# A two-helix minibinder against adenosylcobinamide kinase/guanylyltransferase

The target was the bifunctional adenosylcobinamide kinase/adenosylcobinamide-phosphate guanylyltransferase from Bacillaceae, an enzyme of cobalamin biosynthesis.

Target sequence, possibly a single domain of the protein: MHVVTGGAYNGKTAWIKNHYMLESRVHQWISAHDGGSYLLEQHISDFIDLIVLSDVEQWVWQWVQRGETDRQYGQDVLQRWLDWEKAEPNRVVIVIGADISKGIVPMEKADRQWRDLTGWFYQDLVEASERFDLIWYGVSKRLK

Starting binder, 64 residues: GREKKKKAKKAMKEFQQAQLKFYKNIKKAEKNGNNKDVRKARKKFKKYRRQFLKRMRRIAKAAA

Computed backbone of the complex, before any changes:
């Protein structure tokens, strides 16, 4: 699993597309927006072998909105993706998420739960990853 | 360039919508205990997945 983080405007998407040459490869890209989070919680066996999962912080937001506020929920989701990736040698899961720095959110309690759970989910992602890159101003730094 | 990127984005959007519909249909069929509908939905989705892979292979070849 390859985890990529950075600020919202630091070029994570462009870096991944270039690093993997995605324009010339068969792949799938699932954003957590527009119903993507529903797919990520389903039976995983029928996805494309090279897959990008983007907007990870939005997944966690949707978990919070459904009352899934236990860290274990995210760990179980992560474990299913790790198991899927390891089941076949050609499978590559790339996870992209923005750092949650600042924002205006109307629900104080939900915002606090979201930020805590997203932070813990990133810790769990990085710990489980084979590779971790931070994208800063379009420049990658490999940290793992 | 721009036309190829539009074709890839359209193909991925259509495939994602097919996946969403497939999982919703599977859940509905399972709730109703209808194993025939589960098998039918899986067969239909395998066809969409093959079509998607074929489209993406063509787009990827044109980029190389």
């Amino acid at each position: 699993m390859h985890v990529v983080t950075g600020g919202a405007y630091n070029g994570k998407t462009a870096w991944i597309k270039n690093h993997y040459m995605l324009e010339s490869r068969v792949h799938q890209w699932i954003s957590a927006h527009d119903g993507g989070s529903y797919l990520l919680e389903q039976h995983i066996s029928d996805f494309i072998d090279l897959i990008v999962l983007s907007d990870v912080e939005q997944w966690v937001w949707q978990w919070v909105q459904r009352g899934e506020t236990d860290r274990q929920y995210g760990q179980d989701v992560l474990q299913r993706w790790l198991d899927w990736e390891k089941a076949e040698p050609n499978r590559v899961v790339i996870v992209i998420g923005a750092d949650i720095s600042k924002g205006i959110v109307p629900m104080e309690k939900a915002d606090r739960q979201w930020r805590d759970l997203t932070g813990w989910f990133y810790q769990d992602l990085v710990e489980a990853s084979e590779r971790f890159d931070l994208i800063w101003y379009g420049v990658s730094k490999r940290l793992k | 360039g721009r036309e190829k990127k539009k074709k890839a984005k359209k193909a991925m959007k259509e495939f994602q919508q097919a996946q969403l519909k497939f999982y919703k249909n599977i859940k509905k069929a399972e709730k109703n205990g209808n194993n025939k509908d589960v098998r039918k939905a899986r067969k239909k989705f395998k066809k969409y997945r093959r079509q998607f892979l074929k489209r993406m292979r063509r787009i990827a070849k044109a980029a190389a």

The site centered on a target strand running from Q28 to S31, together with nearby loops and a helical segment bearing Y38 and L39. The binder's first helix reached from target E23 across the strand to L39 and Q42, while its second lay against the loop residues S24 to V26 and D46 to I48.

All structures and outcomes here came from comparing computed models, and none was measured. Each variant was made from, and judged against, the best design up to that point, called the working design.

## L20R and K24P

Swapping in L20R and K24P was predicted to weaken binding greatly. In the first helix, L20 had rested on target G35, Y38 and L39, while K24 grazed Y38. The variant could not be placed reliably on the target. A charge on that nonpolar patch and a proline within a helix were both plausible causes, and neither swap was kept.

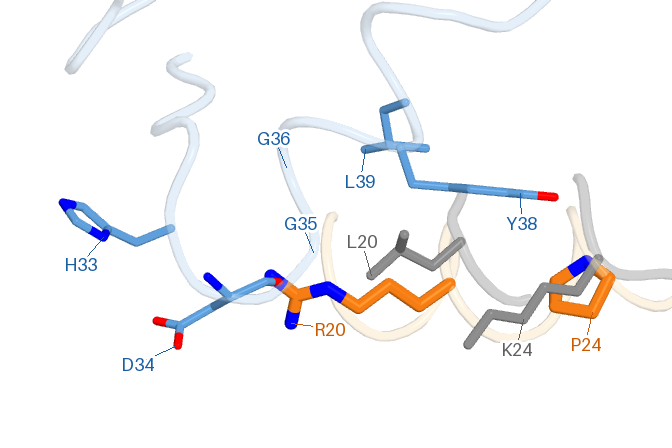
L20R and K24P near target G35, Y38 and L39, with old side chains in gray, new ones in orange and target residues in blue. In every panel, a dashed line is a polar contact in that particular model; the text follows the consensus of the predictions, so the two can differ.

## Y23S and K27N

The variant carrying Y23S and K27N came out behind in the prediction. Binder Y23 had lain against target L39 and Q42 and hydrogen-bonded to the H43 backbone, whereas serine retained only the Q42 contact. A turn further along, N27 formed a hydrogen bond to Q42, which lysine had merely brushed. That bond may have been too little to repay the loss of the ring.

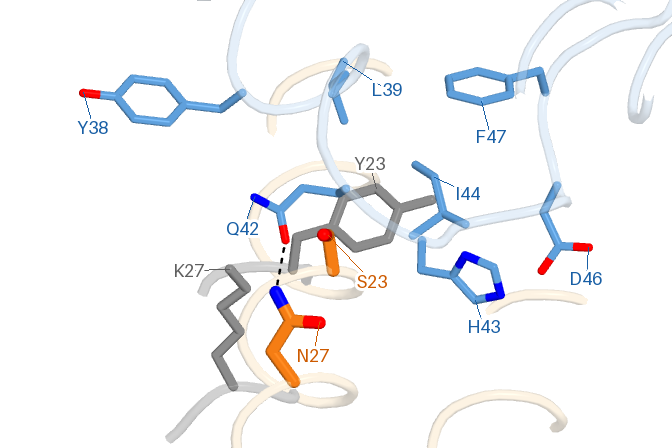
Y23S and K27N beside target L39, Q42 and H43.

## M56H

With M56H alone, predicted binding was far weaker. The methionine, in the second helix, had packed against target V26, and with histidine there the model found no dependable arrangement of the complex. A rigid, polar ring was probably a poor substitute for a flexible, nonpolar chain next to valine.

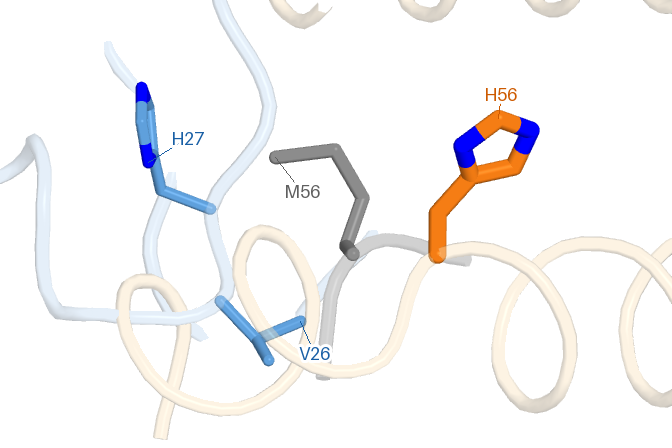
M56H with target V26 and H27.

## F15H and R49V

Together, F15H and R49V made the design much less likely to bind, by the model. Binder F15 had contacted target Q28 and I48, and R49 had hydrogen-bonded to the backbone of D46 and F47. No trustworthy pose remained. Histidine offered a less hydrophobic ring and valine no side-chain hydrogen bonds, so either could have been responsible.

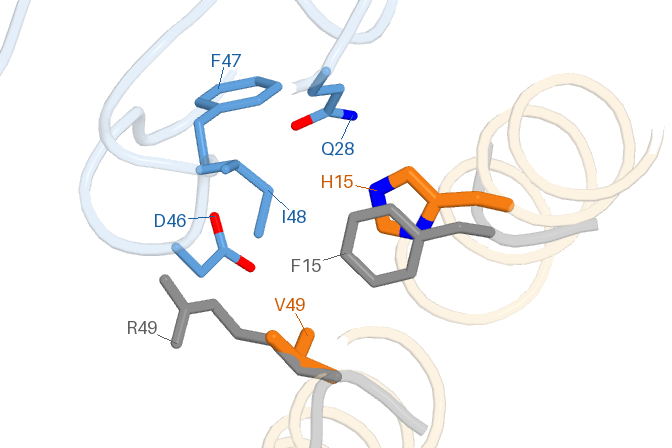
F15H and R49V among target Q28, D46, F47 and I48.

## K5R and M56Y

The K5R and M56Y variant was predicted to bind worse. Near the binder's N-terminus, the salt bridge from K5 to target E23 gave way to a glancing contact, although arginine kept the charge. Y56 still met target V26, but binder F52 lost target I48 amid other rearrangements. The missing salt bridge or the bulkier ring may have carried the cost.

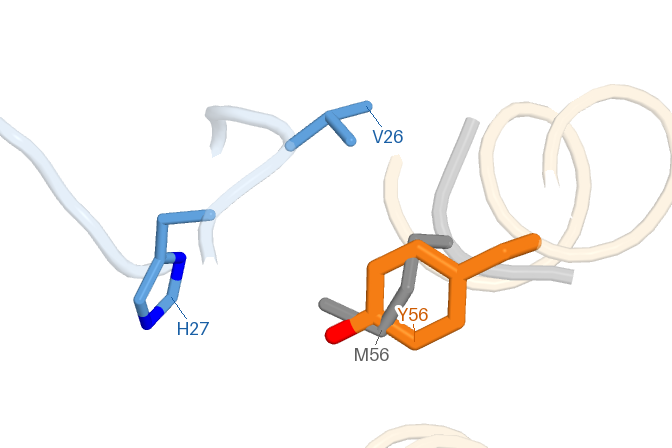
M56Y next to target V26 and H27.

## Q19M and L20V

Predicted binding was stronger with Q19M and L20V, in the middle of the first helix. Methionine gave up glutamine's hydrogen bond to target Q28, kept its packing against L39 and F47, and also reached D46. Valine held on to target G35 and L39 but let go of Y38. A nonpolar chain plausibly suited the L39 and F47 surface better than an amide, though neither swap was tested alone. Both entered the working design.

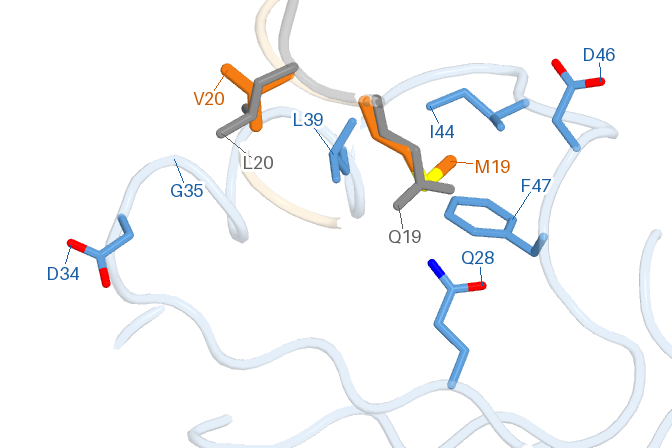
Q19M and L20V with target Q28, G35, L39, D46 and F47.

## K27L

The single swap K27L was predicted to weaken binding. Lysine had only skimmed target Y38, whereas leucine settled against both Y38 and Q42. Farther away, binder M12 lost contact with target W29. The added local packing did not explain the outcome, and lysine stayed.

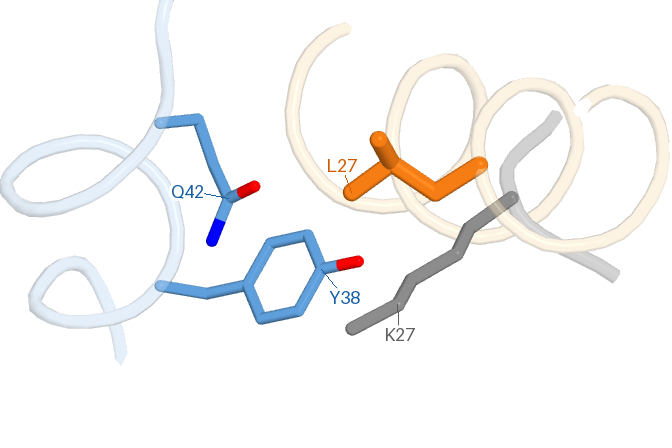
K27L facing target Y38 and Q42.

## Y23Q and K27H

Pairing Y23Q with K27H left the variant behind in the prediction. In the working design, Y23 now leaned on target I44 and hydrogen-bonded to D46. Glutamine turned instead to Y38 and H43, bonding to the latter's backbone, while H27 hardly reached Q42 and H43. Binder M12 also lost target H27 and W29, suggesting that the disturbance spread along the helix.

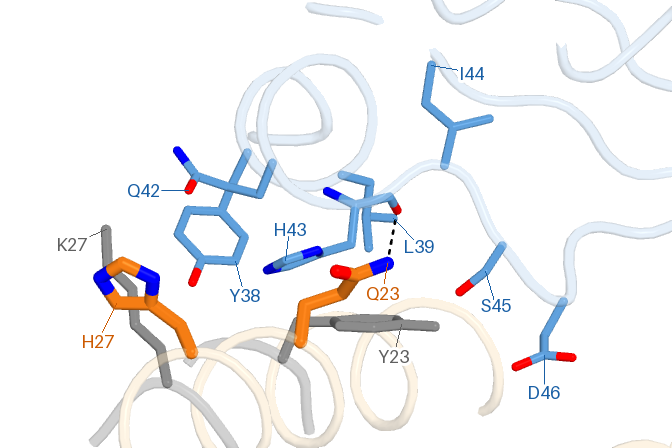
Y23Q and K27H near target Y38, Q42, H43, I44 and D46.

## Q16L and A63Y

With Q16L and A63Y, the binder was predicted to bind far worse. Its Q16 had hydrogen-bonded to the backbone of target S31 and H33 and touched G36, while A63, in the C-terminal tail, sat against S24. The variant's position was too uncertain to assign contacts. Leucine may have left backbone groups without a partner, or tyrosine may have crowded the loop.

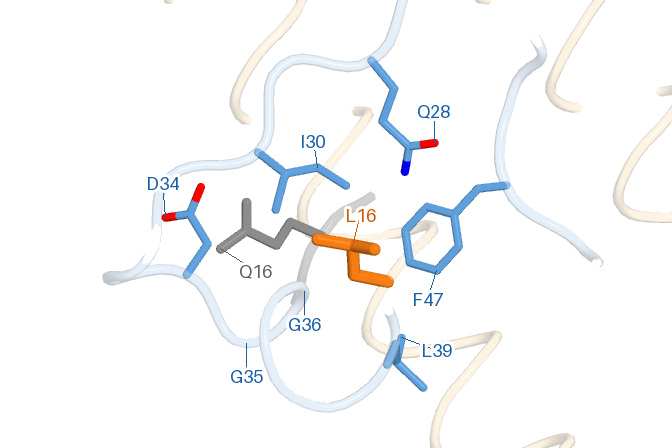
Q16L amid target Q28, I30, G36 and L39.

## V20I and Y23E

Predicted binding was much weaker after V20I and Y23E. Binder V20 had fitted against target G35 and L39, and Y23 against I44 and D46, but the variant had no reliable pose. Glutamate would have brought a negative charge near D46, making repulsion a reasonable guess, although a contribution from isoleucine could not be excluded.

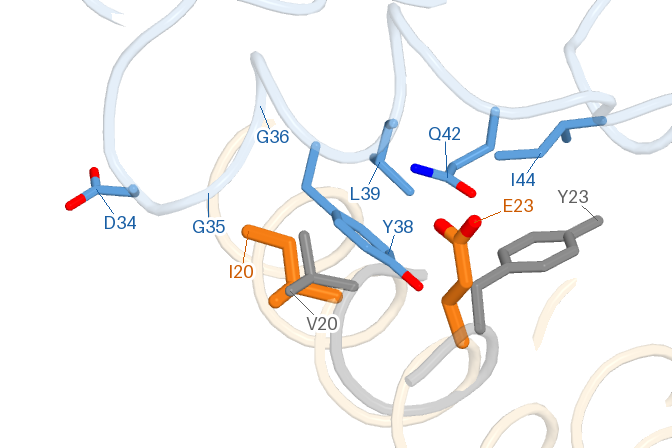
V20I and Y23E with target G35, Y38, L39 and I44.

## K5F and A8Q

The variant with K5F and A8Q came out ahead in the prediction. Phenylalanine traded lysine's salt bridge to target E23 for broad packing against T13, K17, L22, E23 and W29. Where A8 had made no lasting contact, glutamine hydrogen-bonded to the backbone of target L22 and E23 and lay against E23 and H27. The pair appeared to anchor the start of the first helix, and both swaps were carried forward.

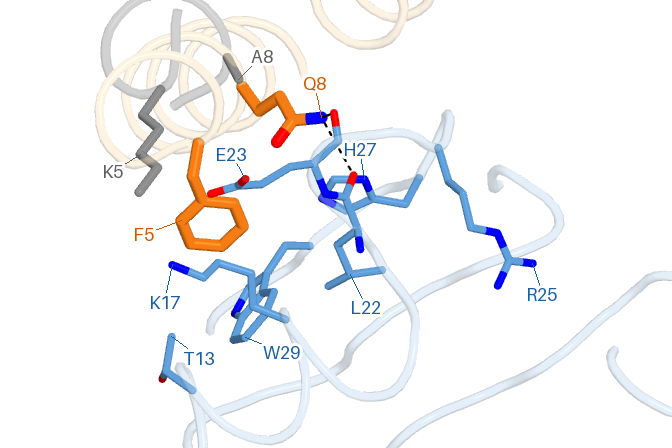
K5F and A8Q among target T13, K17, L22, E23, H27 and W29.

## Y23V and A60V

Y23V and A60V left predicted binding essentially unchanged. V23 kept tyrosine's contacts with target Y38 and I44 and added Q42, but lost the hydrogen bond to D46. Near the end of the second helix, V60 met target S24 and R25 as alanine had. Unless the swaps offset each other, nonpolar packing seemed to matter more at position 23 than the hydroxyl did. Neither was adopted.

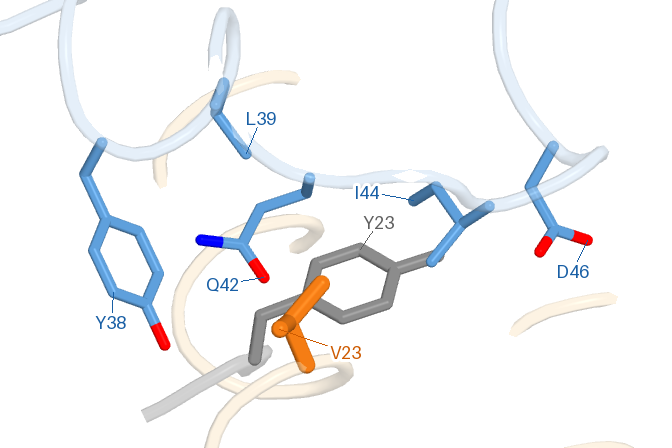
Y23V beside target Y38, Q42, I44 and D46.

## F52W and R57A

The F52W and R57A variant finished about level with the working design in the prediction. Tryptophan took over phenylalanine's contact with target I48, while alanine scarcely reached V26, on which arginine had rested. Elsewhere, binder F15 gained target I48 and F5 lost W29, among other shifts. The second helix apparently tolerated this combination, but the working design stayed as it was.

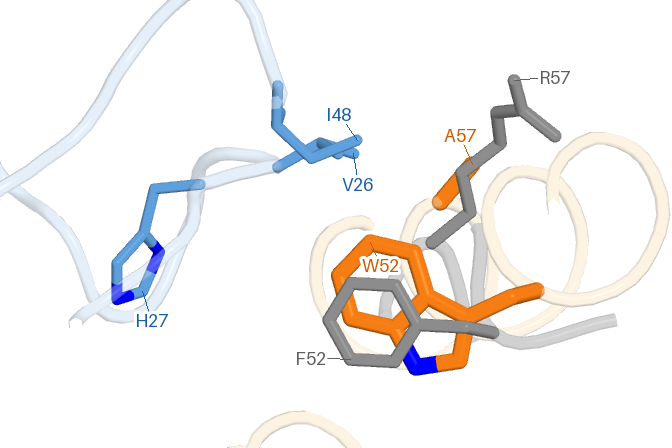
F52W and R57A with target V26, H27 and I48.

## R42D and A60L

By the model, R42D with A60L was far less likely to bind. Binder R42 had been at the fringe of target D46, and A60 had nestled against S24 and R25. The variant could not be positioned with confidence. Aspartate may have repelled D46, or leucine may have exceeded the room that had accommodated alanine and valine.

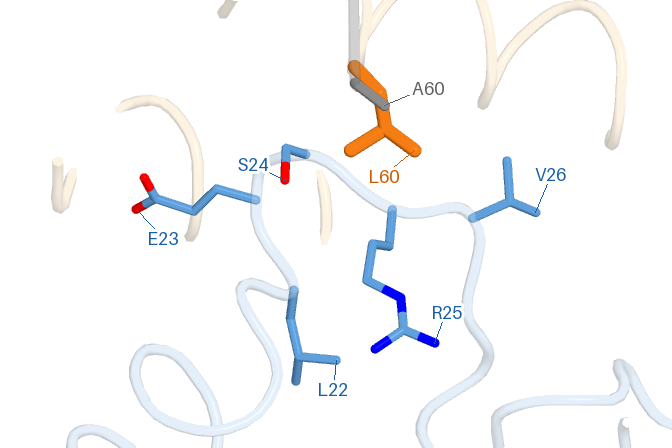
A60L along the target loop from L22 to V26.

## R49Q and F52M

R49Q and F52M were predicted to weaken binding sharply. Glutamine preserved a hydrogen bond to the backbone of target D46 but lacked arginine's packing there, as well as its positive charge. M52 made no consistent target contact, whereas F52 had covered I48. Binder F15 and M56 picked up I48, apparently without compensating. Either the arginine or the aromatic ring, or both, seemed important for holding this loop.

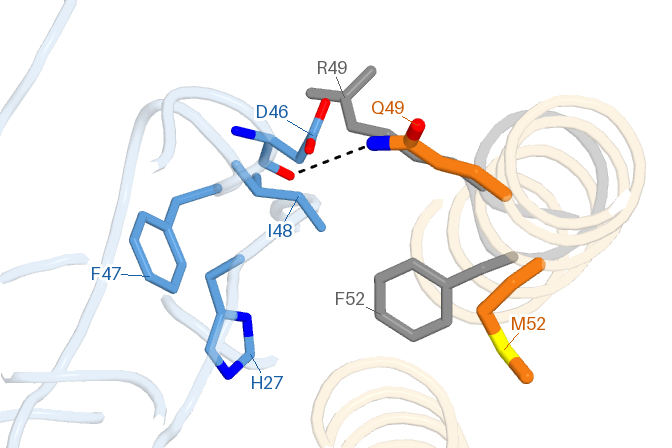
R49Q and F52M near target H27, D46, F47 and I48.

## M12L and R49F

The combination of M12L and R49F fell far behind in the prediction. Binder M12 had spanned target H27, Q28 and W29, and R49 had engaged D46. No credible pose emerged for the variant. Phenylalanine could not reproduce arginine's hydrogen bonding, and branched leucine may have fitted the strand poorly, but their effects could not be separated.

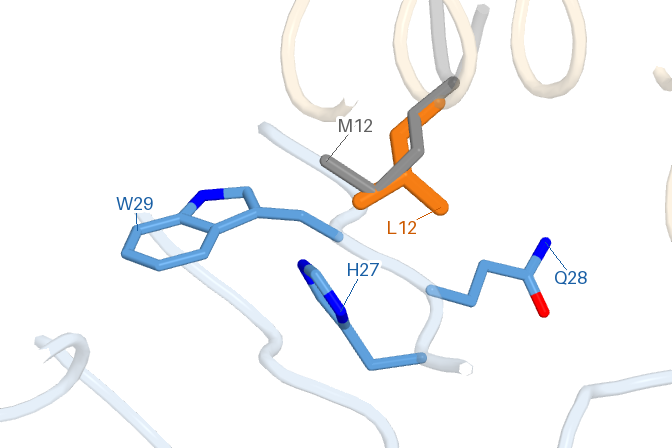
M12L against target H27, Q28 and W29.

## F5H

Predicted binding was about the same with F5H. Histidine replaced phenylalanine's packing on target T13, K17, L22, E23 and W29 with a hydrogen bond to K17, and binder Q16 lost its bonds to the S31 and H33 backbone. Broad nonpolar contact at position 5 therefore seemed replaceable, and Q8 may have contributed to the earlier gain. The working design kept F5.

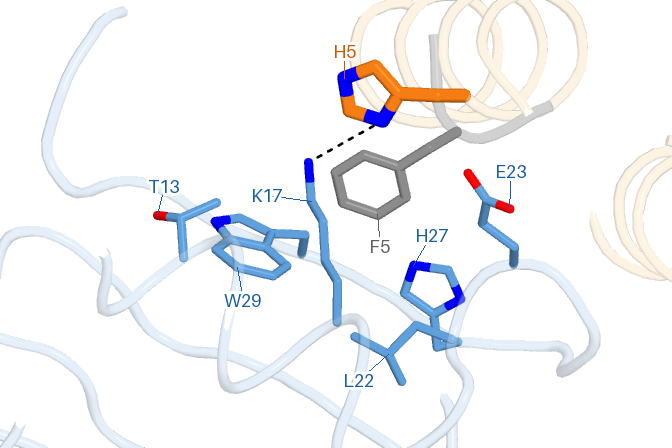
F5H among target T13, K17, L22, E23 and W29.

## M19V and I59K

The variant bearing M19V and I59K was predicted to bind much worse. Binder M19 had extended to target L39 and F47, while I59, in the second helix, made only marginal contact with E23. The model gave no secure placement. Valine was perhaps too short for the hydrophobic patch, though lysine could also have unsettled the binder's own packing.

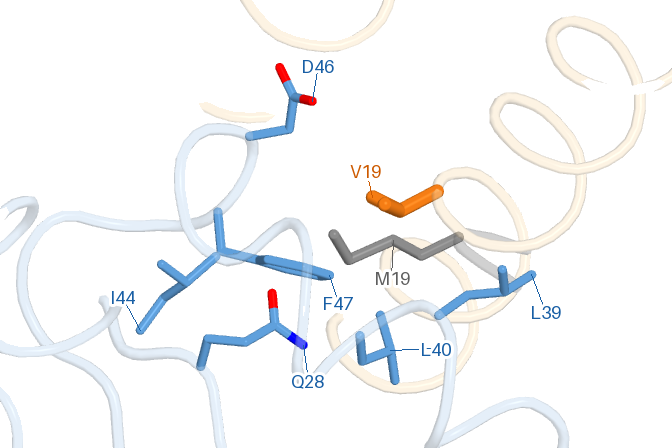
M19V with target Q28, L39, I44 and F47.

## M12S

On its own, M12S was predicted to strengthen binding. Methionine had spread over target H27, Q28 and W29, whereas serine touched only W29 and hydrogen-bonded to its backbone. Binder Q16 also gained contact with target I30. An exposed strand backbone can offer unpaired polar groups, and a small hydroxyl side chain probably satisfied one that methionine could only cover. The swap was kept.

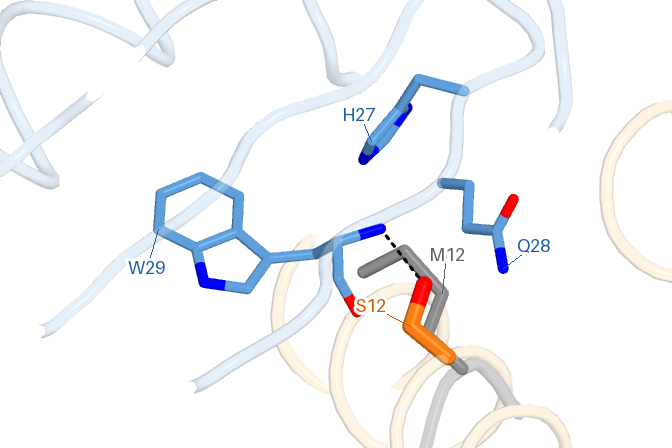
M12S beside target H27, Q28 and W29.

## The final design

The best design overall combined K5F, A8Q, M12S, Q19M and L20V. Its predicted binding was far stronger than that of the starting binder, and its interface was modelled with confidence.

Final sequence: GREKFKKQKKASKEFQQAMVKFYKNIKKAEKNGNNKDVRKARKKFKKYRRQFLKRMRRIAKAAA

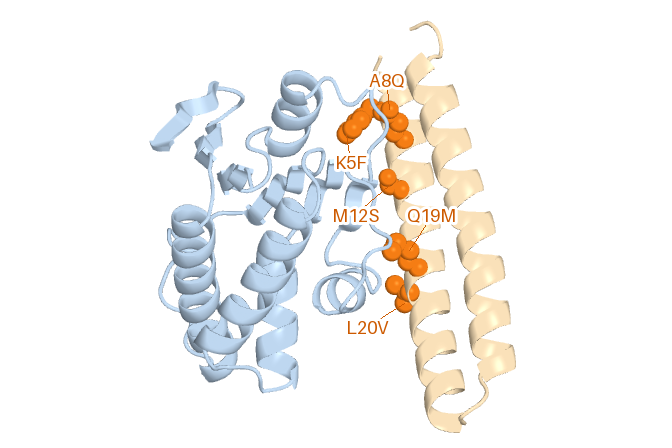
The whole final complex, with the target in pale blue, the binder in pale orange and side chains that differ from the start as orange spheres.

## What this target wanted from a binder

Along the first helix, the predictions favored polar side chains facing target backbone: glutamine at position 8 for L22 and E23, and serine at 12 for W29. Only the serine's benefit was shown in isolation. Binder Q16 fitted the same pattern, although its backbone bonds could lapse without a net cost. Position 5 accepted phenylalanine or histidine. Farther along, the favored residues were nonpolar, with M19 on target L39 and F47, V20 on G35 and L39, and tyrosine or valine at 23 against I44.

On the second helix, the predictions favored keeping arginine at 49 beside target D46, an aromatic ring at 52 over I48, methionine at 56 on V26, and a small residue at 60 against S24 and R25.

The clearest swaps to avoid were M56H and K27L, each predicted to weaken binding by itself. Paired swaps argued, less directly, against proline within a helix, acidic residues near target D46, a charge on the L39 patch, polar replacements for binder F15 or Y23, and leucine at 16 or valine at 19. Overall, the predictions favored matching each side chain to the local chemistry over simply adding contact.